The target is a cyclase/dehydrase from Streptomyces sp.

Target sequence: MDWGHVDPVLPQLTYRRRLTLHHGDLRVELIHPGPAHTTNDTLVWLPEQRVLFAGDVLLPGATPFVLMGSVTGSLHTLRLLRRLGPRVVVGGHGPLAGPEVIEETERYLLRLRRIATEGHAAGLTPLEAARRHGPGPFAHWSEPERLAANLHRAYAELGPAPLGTPLDVLACFGDLIAYNDGELPVSHA

Starting minibinder: SDEAEKELKELVDAIVEALRKKGASEEEVEEIAEALKRIVKSFSKDGDEDIAILILKLILRKARS

Modelled complex:
């Protein structure tokens, strides 16, 4: 126990990135990677077994959801997770996965960022960009309509605000619903 | 204590159930269950059952997010 208190369930207990609990030769690591799925994600790493409990930071078979977190922060977190080298990933939802879920998630987030960069430069709203591009190679993942909400986050990150800065969640969630109905948006400009 | 031991057993069982619902093979379930039981045994040996309970509750939360 190197920093903070031994009571990780208290809201005021904080650690910057990683807390390693040593007990004999057993290790359990609690990782706070910064903004990813939310602004306060925590992961549990069992280094001896190479098992990662990722919660909603990794969702095998489902579209990531970063509206409440960060695209950039998630990409940062994925680099950390790749270095850990998990053999087994336990997401909050979906089946057990291997390390390939890290690379699949990275490909989605990089595509999301590219769509946002191009759409913003073309004067498209996030919803218009979502409709133009669709889920593409990730159409088989559950909840592909999350693309519309995720693009609001990606657009916001083109600006200078700190990662995870709150967005108008109701408006962004409205676009997720509109995308699913297939209705053409009223011009957002 | 007997209360803590019961809670720890229940938490391990709940995590195992969550893994089975995710389609884990029996080999994967056994491997992870053994790791969880090692956590329980290690912390209980030194009287730190409350820490083991916190760790297992966090693991369960992340497996059922």
């Amino acid at each position: 126990m190197d920093w903070g208190h031994v009571d990780p369930v208290l809201p005021q207990l904080t650690y910057r990135r990683r807390l390693t609990l040593h007990h004999g030769d057993l290790r359990v690591e609690l990782i706070h990677p910064g903004p990813a799925h939310t602004t306060n994600d925590t992961l549990v790493w069992l280094p001896e077994q190479r098992v990662l409990f990722a919660g909603d930071v990794l969702l095998p078979g489902a579209t990531p959801f970063v509206l409440m977190g960060s695209v950039t922060g998630s990409l940062h977190t994925l680099r950390l997770l790749r270095r850990l080298g998990p053999r087994v990933v336990v997401g909050g939802h979906g089946p057990l996965a291997g390390p390939e879920v890290i690379e699949e998630t990275e490909r989605y987030l990089l595509r999301l960022r590219r769509i946002a960069t191009e759409g913003h430069a073309a004067g498209l709203t996030p919803l218009e960009a979502a409709r133009r591009h669709g889920p593409g190679p990730f159409a088989h993942w559950s909840e592909p309509e999350r693309l519309a909400a995720n693009l609001h986050r990606a657009y916001a990150e083109l600006g200078p605000a700190p990662l995870g800065t709150p967005l108008d969640v109701l408006a962004c969630f409205g676009d997720l619903i509109a995308y699913n109905d297939g209705e053409l948006p009223v011009s957002h400009a | 204590s007997d209360e803590a031991e019961k809670e720890l057993k229940e938490l391990v069982d709940a995590i195992v159930e969550a893994l089975r619902k995710k389609g884990a093979s029996e080999e994967e379930v056994e491997e992870i269950a053994e790791a969880l039981k090692r956590i329980v045994k290690s912390f209980s040996k030194d009287g730190d059952e409350d820490i083991a309970i916190l760790i297992l509750k966090l693991i369960l939360r992340k497996a059922r997010s």

All structures here are computed, and each verdict on binding is a prediction drawn from a modeled interface, not a measurement.

Round 1 makes the binder edits K22Q, S42R and K62L. In helix 1, K22 lies against target V90, P95 and L96 and hydrogen-bonds to the nearby backbone. In helix 2, S42 hydrogen-bonds to target H23, while K62 in helix 3 meets target T42, F53 and G55. The set is predicted to stabilize the complex and becomes the working design. Q22 keeps a bond to the backbone of target G91, R42 adds a salt bridge to target D25, and L62 settles against target L43, V44, F53 and G55. The new charge pair and a leucine on a nonpolar surface are both plausible gains, though their effects cannot be separated.

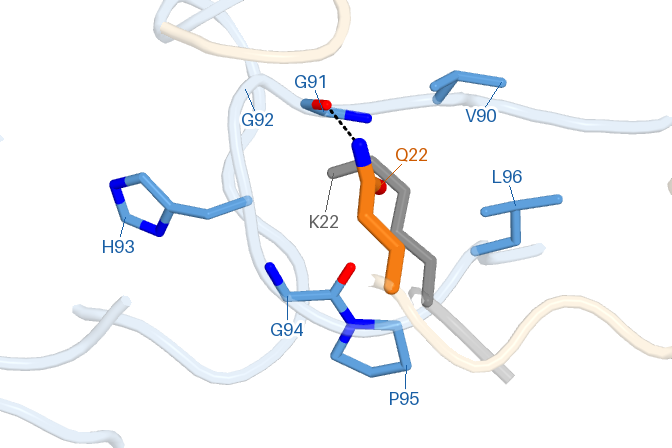
Binder edit K22Q, with the old side chain gray, the new one orange and target residues V90 to L96 blue. Only one of the repeated predictions is pictured each time, with dashes for its possible hydrogen bonds; the description keeps to bonds found in a majority of the models.

Round 2 tries E28M, I39F and S65I. Binder E28 touches target L96, I39 rests on target L26, V28 and L46, and the terminal S65 hydrogen-bonds to target D56 and G92. Together the edits are predicted to be very harmful. No reliable bound arrangement emerges, so crowding by the larger F39 is only a guess at the cause.

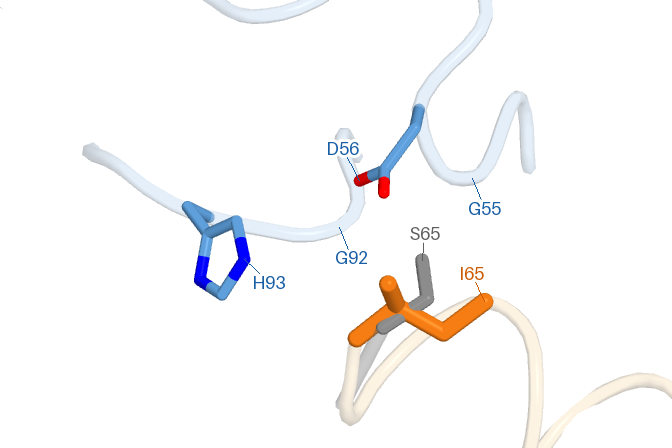
Binder edit S65I beside target G55, D56, G92 and H93.

Round 3 combines Q22E, R42K and L58F. Binder Q22 bonds to the backbone of target G91, R42 pairs with target D25, and L58 covers target T42 and V44. The combination is predicted to destabilize the complex greatly. The binder cannot be placed with confidence, leaving no contacts to show which edit is responsible.

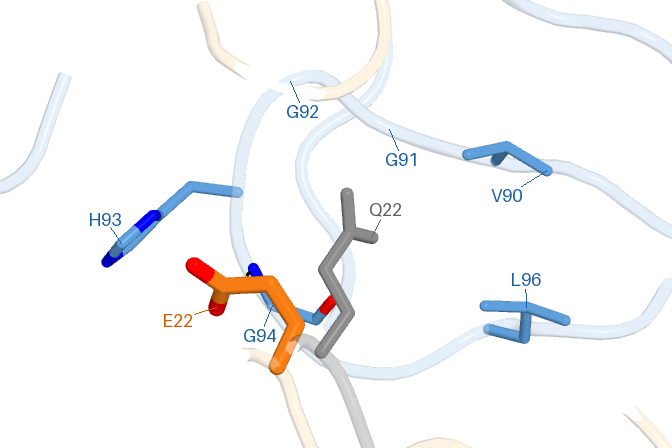
Binder edit Q22E with target V90 to G94 and L96.

Round 4 makes D2A, at a helix 1 position with no lasting target contact. The edit is predicted to be harmless but brings no gain and is not kept. A2 also makes no steady contact, which probably explains the result. Elsewhere, binder R38 loses its salt bridge to target D25 at no apparent cost.

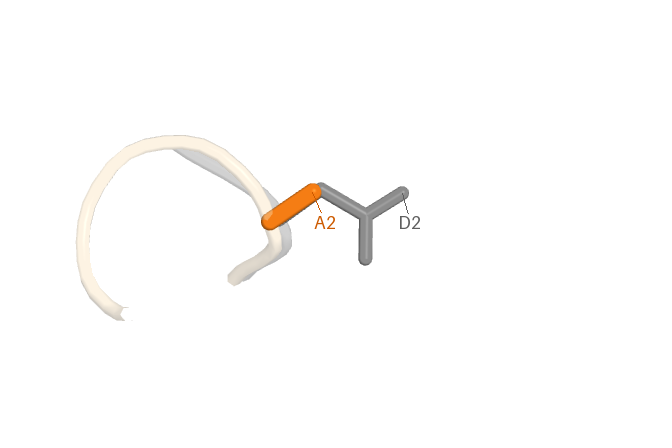
Binder edit D2A, with no target residue near enough to draw.

In round 5, R42Y replaces the arginine that pairs with target D25 and leans on target H23 and L26. This is predicted to be harmful. Y42 still touches all three, but offers D25 a hydrogen bond in place of a salt bridge, and binder D48 loses its hold on H23. A positive side chain seems to suit this acidic neighbor better than a neutral ring.

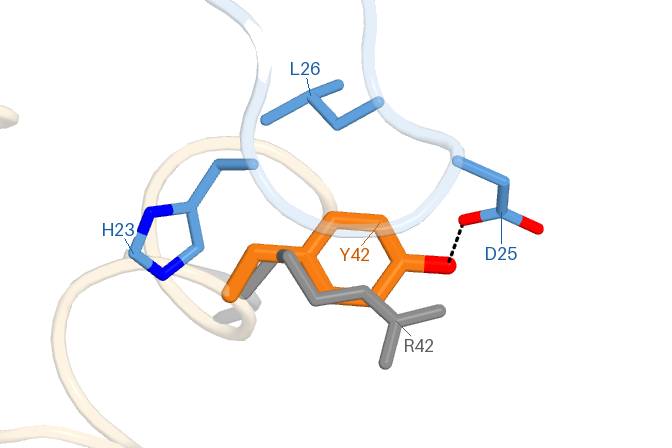
Binder edit R42Y facing target H23, D25 and L26.

Round 6 introduces A24R in the loop after helix 1, where alanine sits against target L96. It is predicted to destabilize the complex severely, and no dependable binding mode remains. A long, charged side chain may fit poorly so close to that leucine.

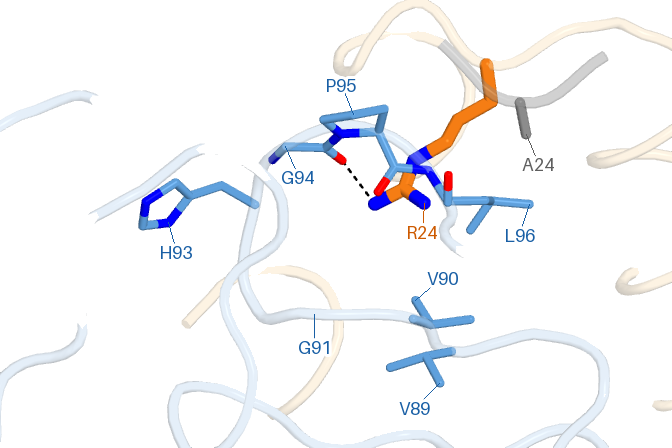
Binder edit A24R near target V90, P95, L96 and their neighbors.

Round 7 brings R42N, F43M and S65L. Binder R42 bridges to target D25, F43 touches target H23, and S65 bonds to target D56 and G92. The trio is predicted to be very harmful. With the binder's position uncertain, the cause is unresolved, although asparagine cannot form the salt bridge and leucine lacks serine's hydroxyl.

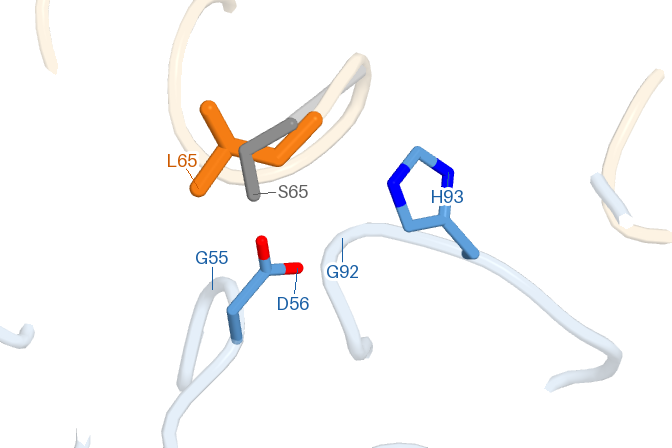
Binder edit S65L alongside target G55, D56, G92 and H93.

Round 8 tests D48I in the loop before helix 3, where the aspartate touches and hydrogen-bonds to target H23. The edit is predicted to destabilize the complex strongly. I48 only grazes the histidine, and other contacts disappear, including that of binder I39 with target L26. The polar link to H23 probably helps seat this end of the binder.

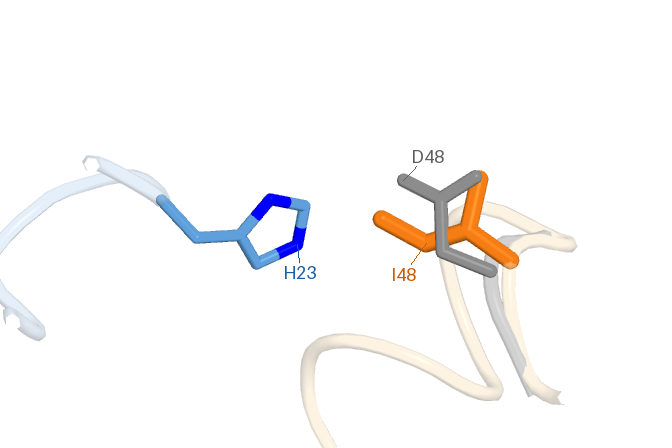
Binder edit D48I next to target H23.

Round 9 applies I32N, R42P and I59M. Binder I32 rests on target V51, R42 pairs with target D25, and I59 lies across target V44 and F53. These edits are predicted to be highly harmful, and they yield no trustworthy model of the complex. Proline may disrupt helix 2, and asparagine is a poor match for a nonpolar patch, but neither is tested alone.

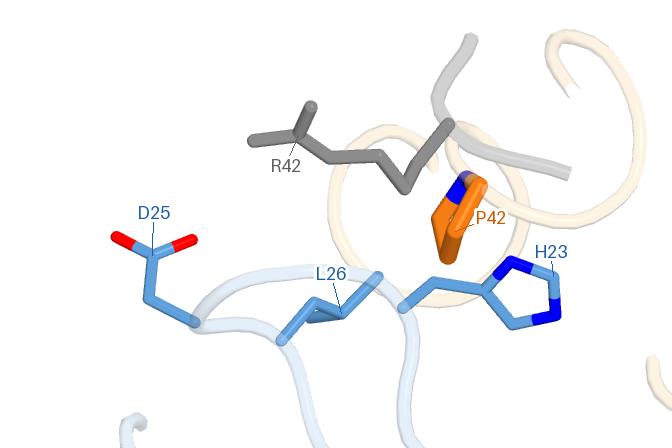
Binder edit R42P, overlaid on the earlier design's pose, with target H23, D25 and L26.

Round 10 makes R38L in helix 2, removing an arginine that forms a salt bridge with target D25. The edit is predicted to stabilize the complex greatly and joins the working design. L38 lies against target L26, and binder I32 now reaches target F53, although a few contacts elsewhere fade. Since binder R42 already pairs with D25, position 38 is probably better spent on hydrophobic packing.

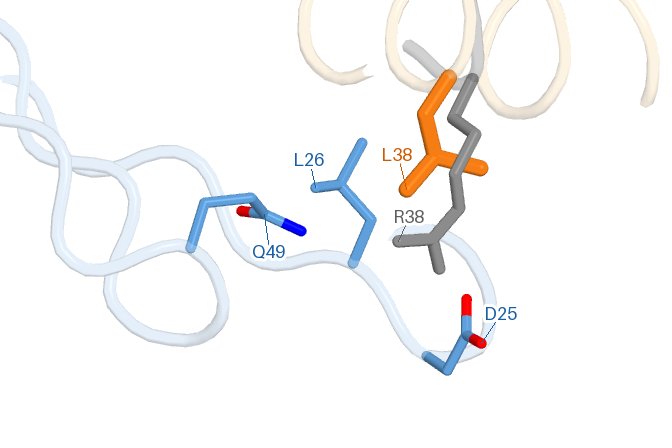
Binder edit R38L with target D25, L26 and Q49.

Round 11 tries S65E, replacing the serine that bonds to target D56 and G92. It is predicted to be harmless, with no real benefit, so serine stays. E65 touches target G55 and D56 and bonds to the D56 backbone, but also brings two negative charges together. These effects may cancel.

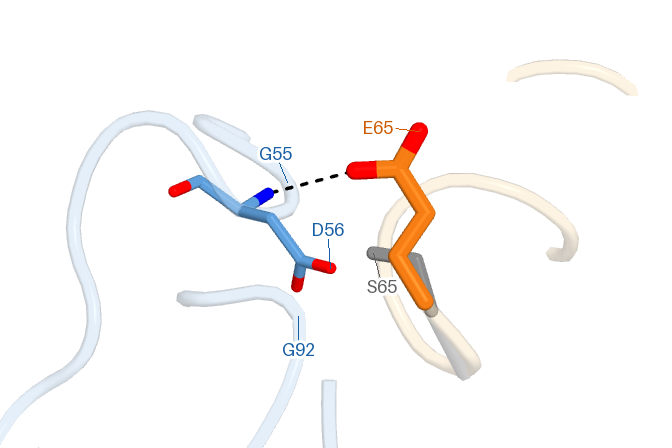
Binder edit S65E close to target G55, D56 and G92.

In round 12, F43Y adds a hydroxyl to a ring that now contacts target L21, H23 and V28. This is predicted to be very harmful. Of those partners Y43 retains only H23, and binder D48 loses its hydrogen bond to that histidine. The hydroxyl is probably hard to accommodate against leucine and valine, displacing the ring.

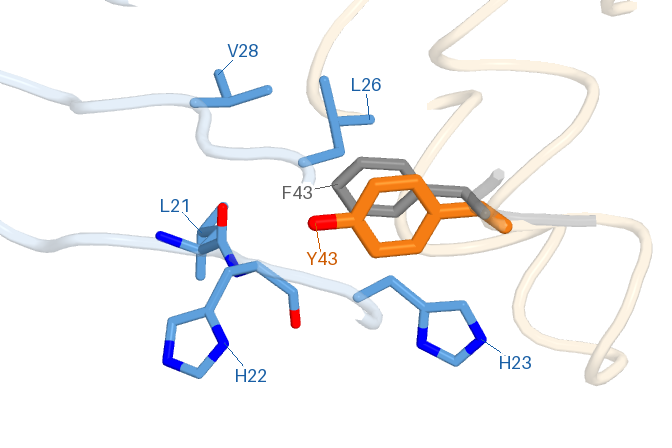
Binder edit F43Y among target L21, H23, L26 and V28.

Round 13 combines L19D, D46F and L58I. Binder L19 brushes target V90 and L96, D46 hydrogen-bonds to target H23, and L58 sits on target T42 and V44. The set is predicted to destabilize the complex sharply. No credible placement is found, so a charge near nonpolar residues and the loss of a polar partner for H23 remain only possible causes.

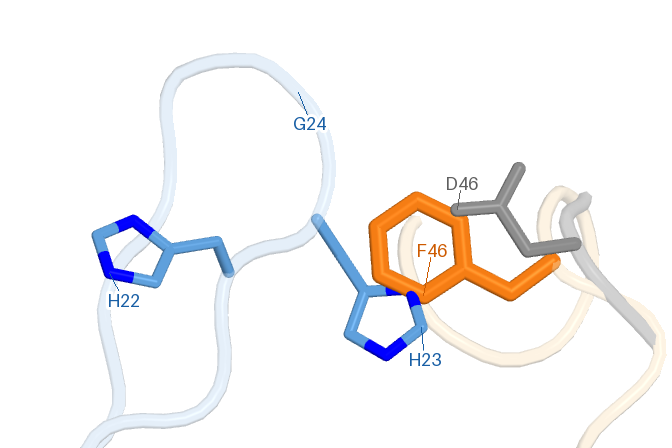
Binder edit D46F, laid onto the earlier design's pose, beside target H22, H23 and G24.

Round 14 alters helix 2 with E28R, E31D and L36R. Binder E28 touches target L96, E31 forms a salt bridge with target R87, and L36 just reaches target F53. The edits are predicted to be very harmful and leave the bound arrangement undetermined. Arginine may be unwelcome near these nonpolar target residues, though no single edit can be blamed.

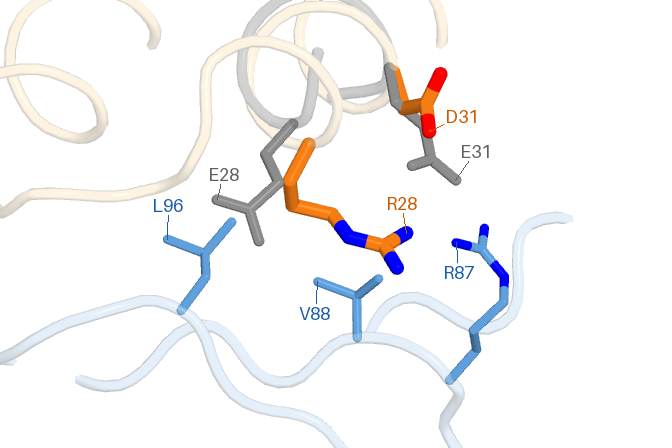
Binder edits E28R and E31D, superimposed on the earlier design's pose, with target R87, V88 and L96.

Round 15 makes A24S, L54V and R61G. Binder A24 now only skims target L96, while L54 and R61 in helix 3 have no persistent target contact. The set is predicted to be helpful, and all three edits enter the working design. S24 lies against L96 and hydrogen-bonds to its backbone, and binder Q22 gains a bond to the backbone of target G94. V54 and G61 still make no steady contact. A small hydrogen-bonding residue plausibly fits where arginine did not, but the other two edits may contribute.

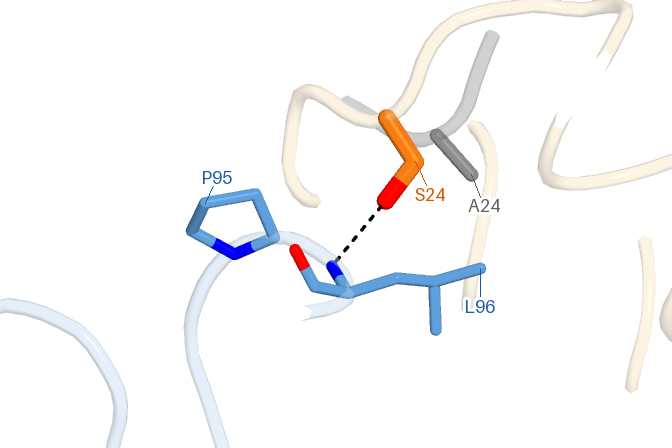
Binder edit A24S by target P95 and L96.

Round 16 tests I32L, L62R and A63L. Binder I32 contacts target V51, F53, V90 and L96; L62 contacts target L43, V44, F53 and G55; and A63 lightly touches target V90 to G92. The combination is predicted to destabilize the complex greatly. L32 and L63 keep their predecessors' partners, whereas R62 bonds to target T42 and keeps only G55 of the old set. Lost nonpolar packing at 62 is the likeliest cause, consistent with round 1 but not isolated.

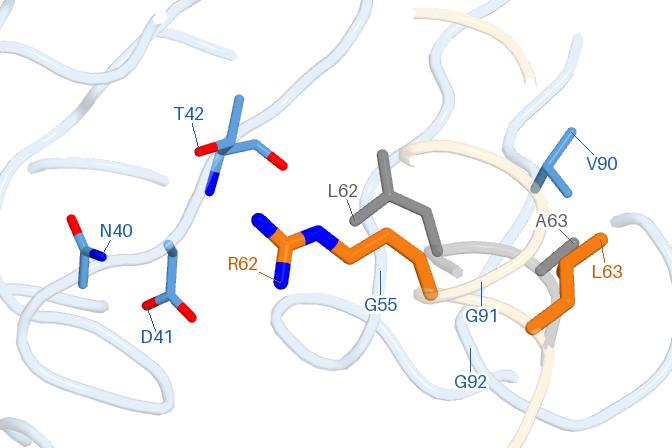
Binder edits L62R and A63L with target N40 to T42, G55 and V90 to G92.

Round 17 applies Q22R, E31V and R42K. Binder Q22 lies against target H93 and G94, E31 pairs with target R87, and R42 pairs with target D25. Overall the edits are predicted to be harmless but no improvement, and they are not adopted. R22 bonds to the backbone of target G91, H93 and G94, K42 preserves the bridge to D25, and V31 gives up its salt bridge for a faint touch on target V88. Gains and losses may balance.

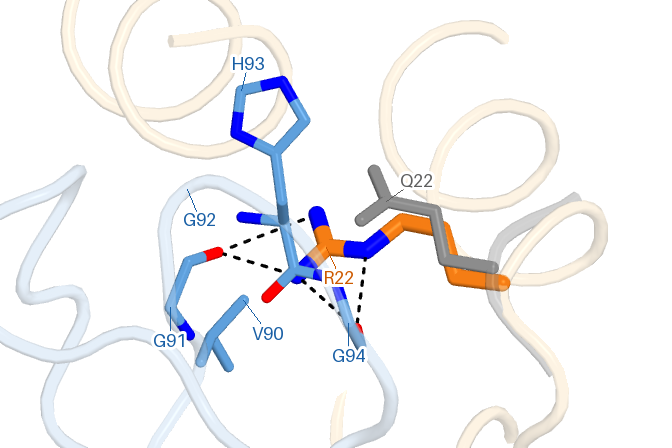
Binder edit Q22R against target V90 to G94.

The best design overall is the working design from round 15, carrying K22Q, A24S, R38L, S42R, L54V, R61G and K62L. Its interface is modeled with confidence, and its complex is predicted to be far more stable than the starting one.

Final sequence: SDEAEKELKELVDAIVEALRKQGSSEEEVEEIAEALKLIVKRFSKDGDEDIAIVILKLILGLARS

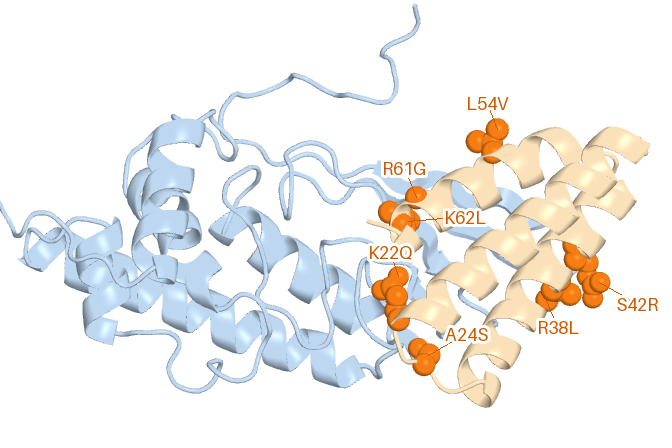
The whole final complex, with the target pale blue, the binder pale orange and side chains that differ from the start as orange spheres.

For this target, the predictions favor a nonpolar binder face laid across the strands. Binder I32 covers target V51, F53 and V90; I39, F43 and I55 cover the patch around target L21, L26 and V28; and L58, I59 and L62 gather around target V44 and F53. Leucine is strongly preferred to arginine at binder position 38, and phenylalanine to tyrosine at 43.

Around that face, they favor polar partners for the target's edges: a positive residue at binder position 42 for target D25, aspartates at 48 and probably 46 for target H23, and hydrogen-bond donors at 22 and 24 for the target backbone from G91 to L96, with 24 kept small. Binder E31 appears replaceable, at least alongside other edits, and position 65 tolerates glutamate. The predictions argue against arginine at binder position 24, tyrosine at 42 or 43, isoleucine at 48 and, less certainly, charged or polar residues within the nonpolar face.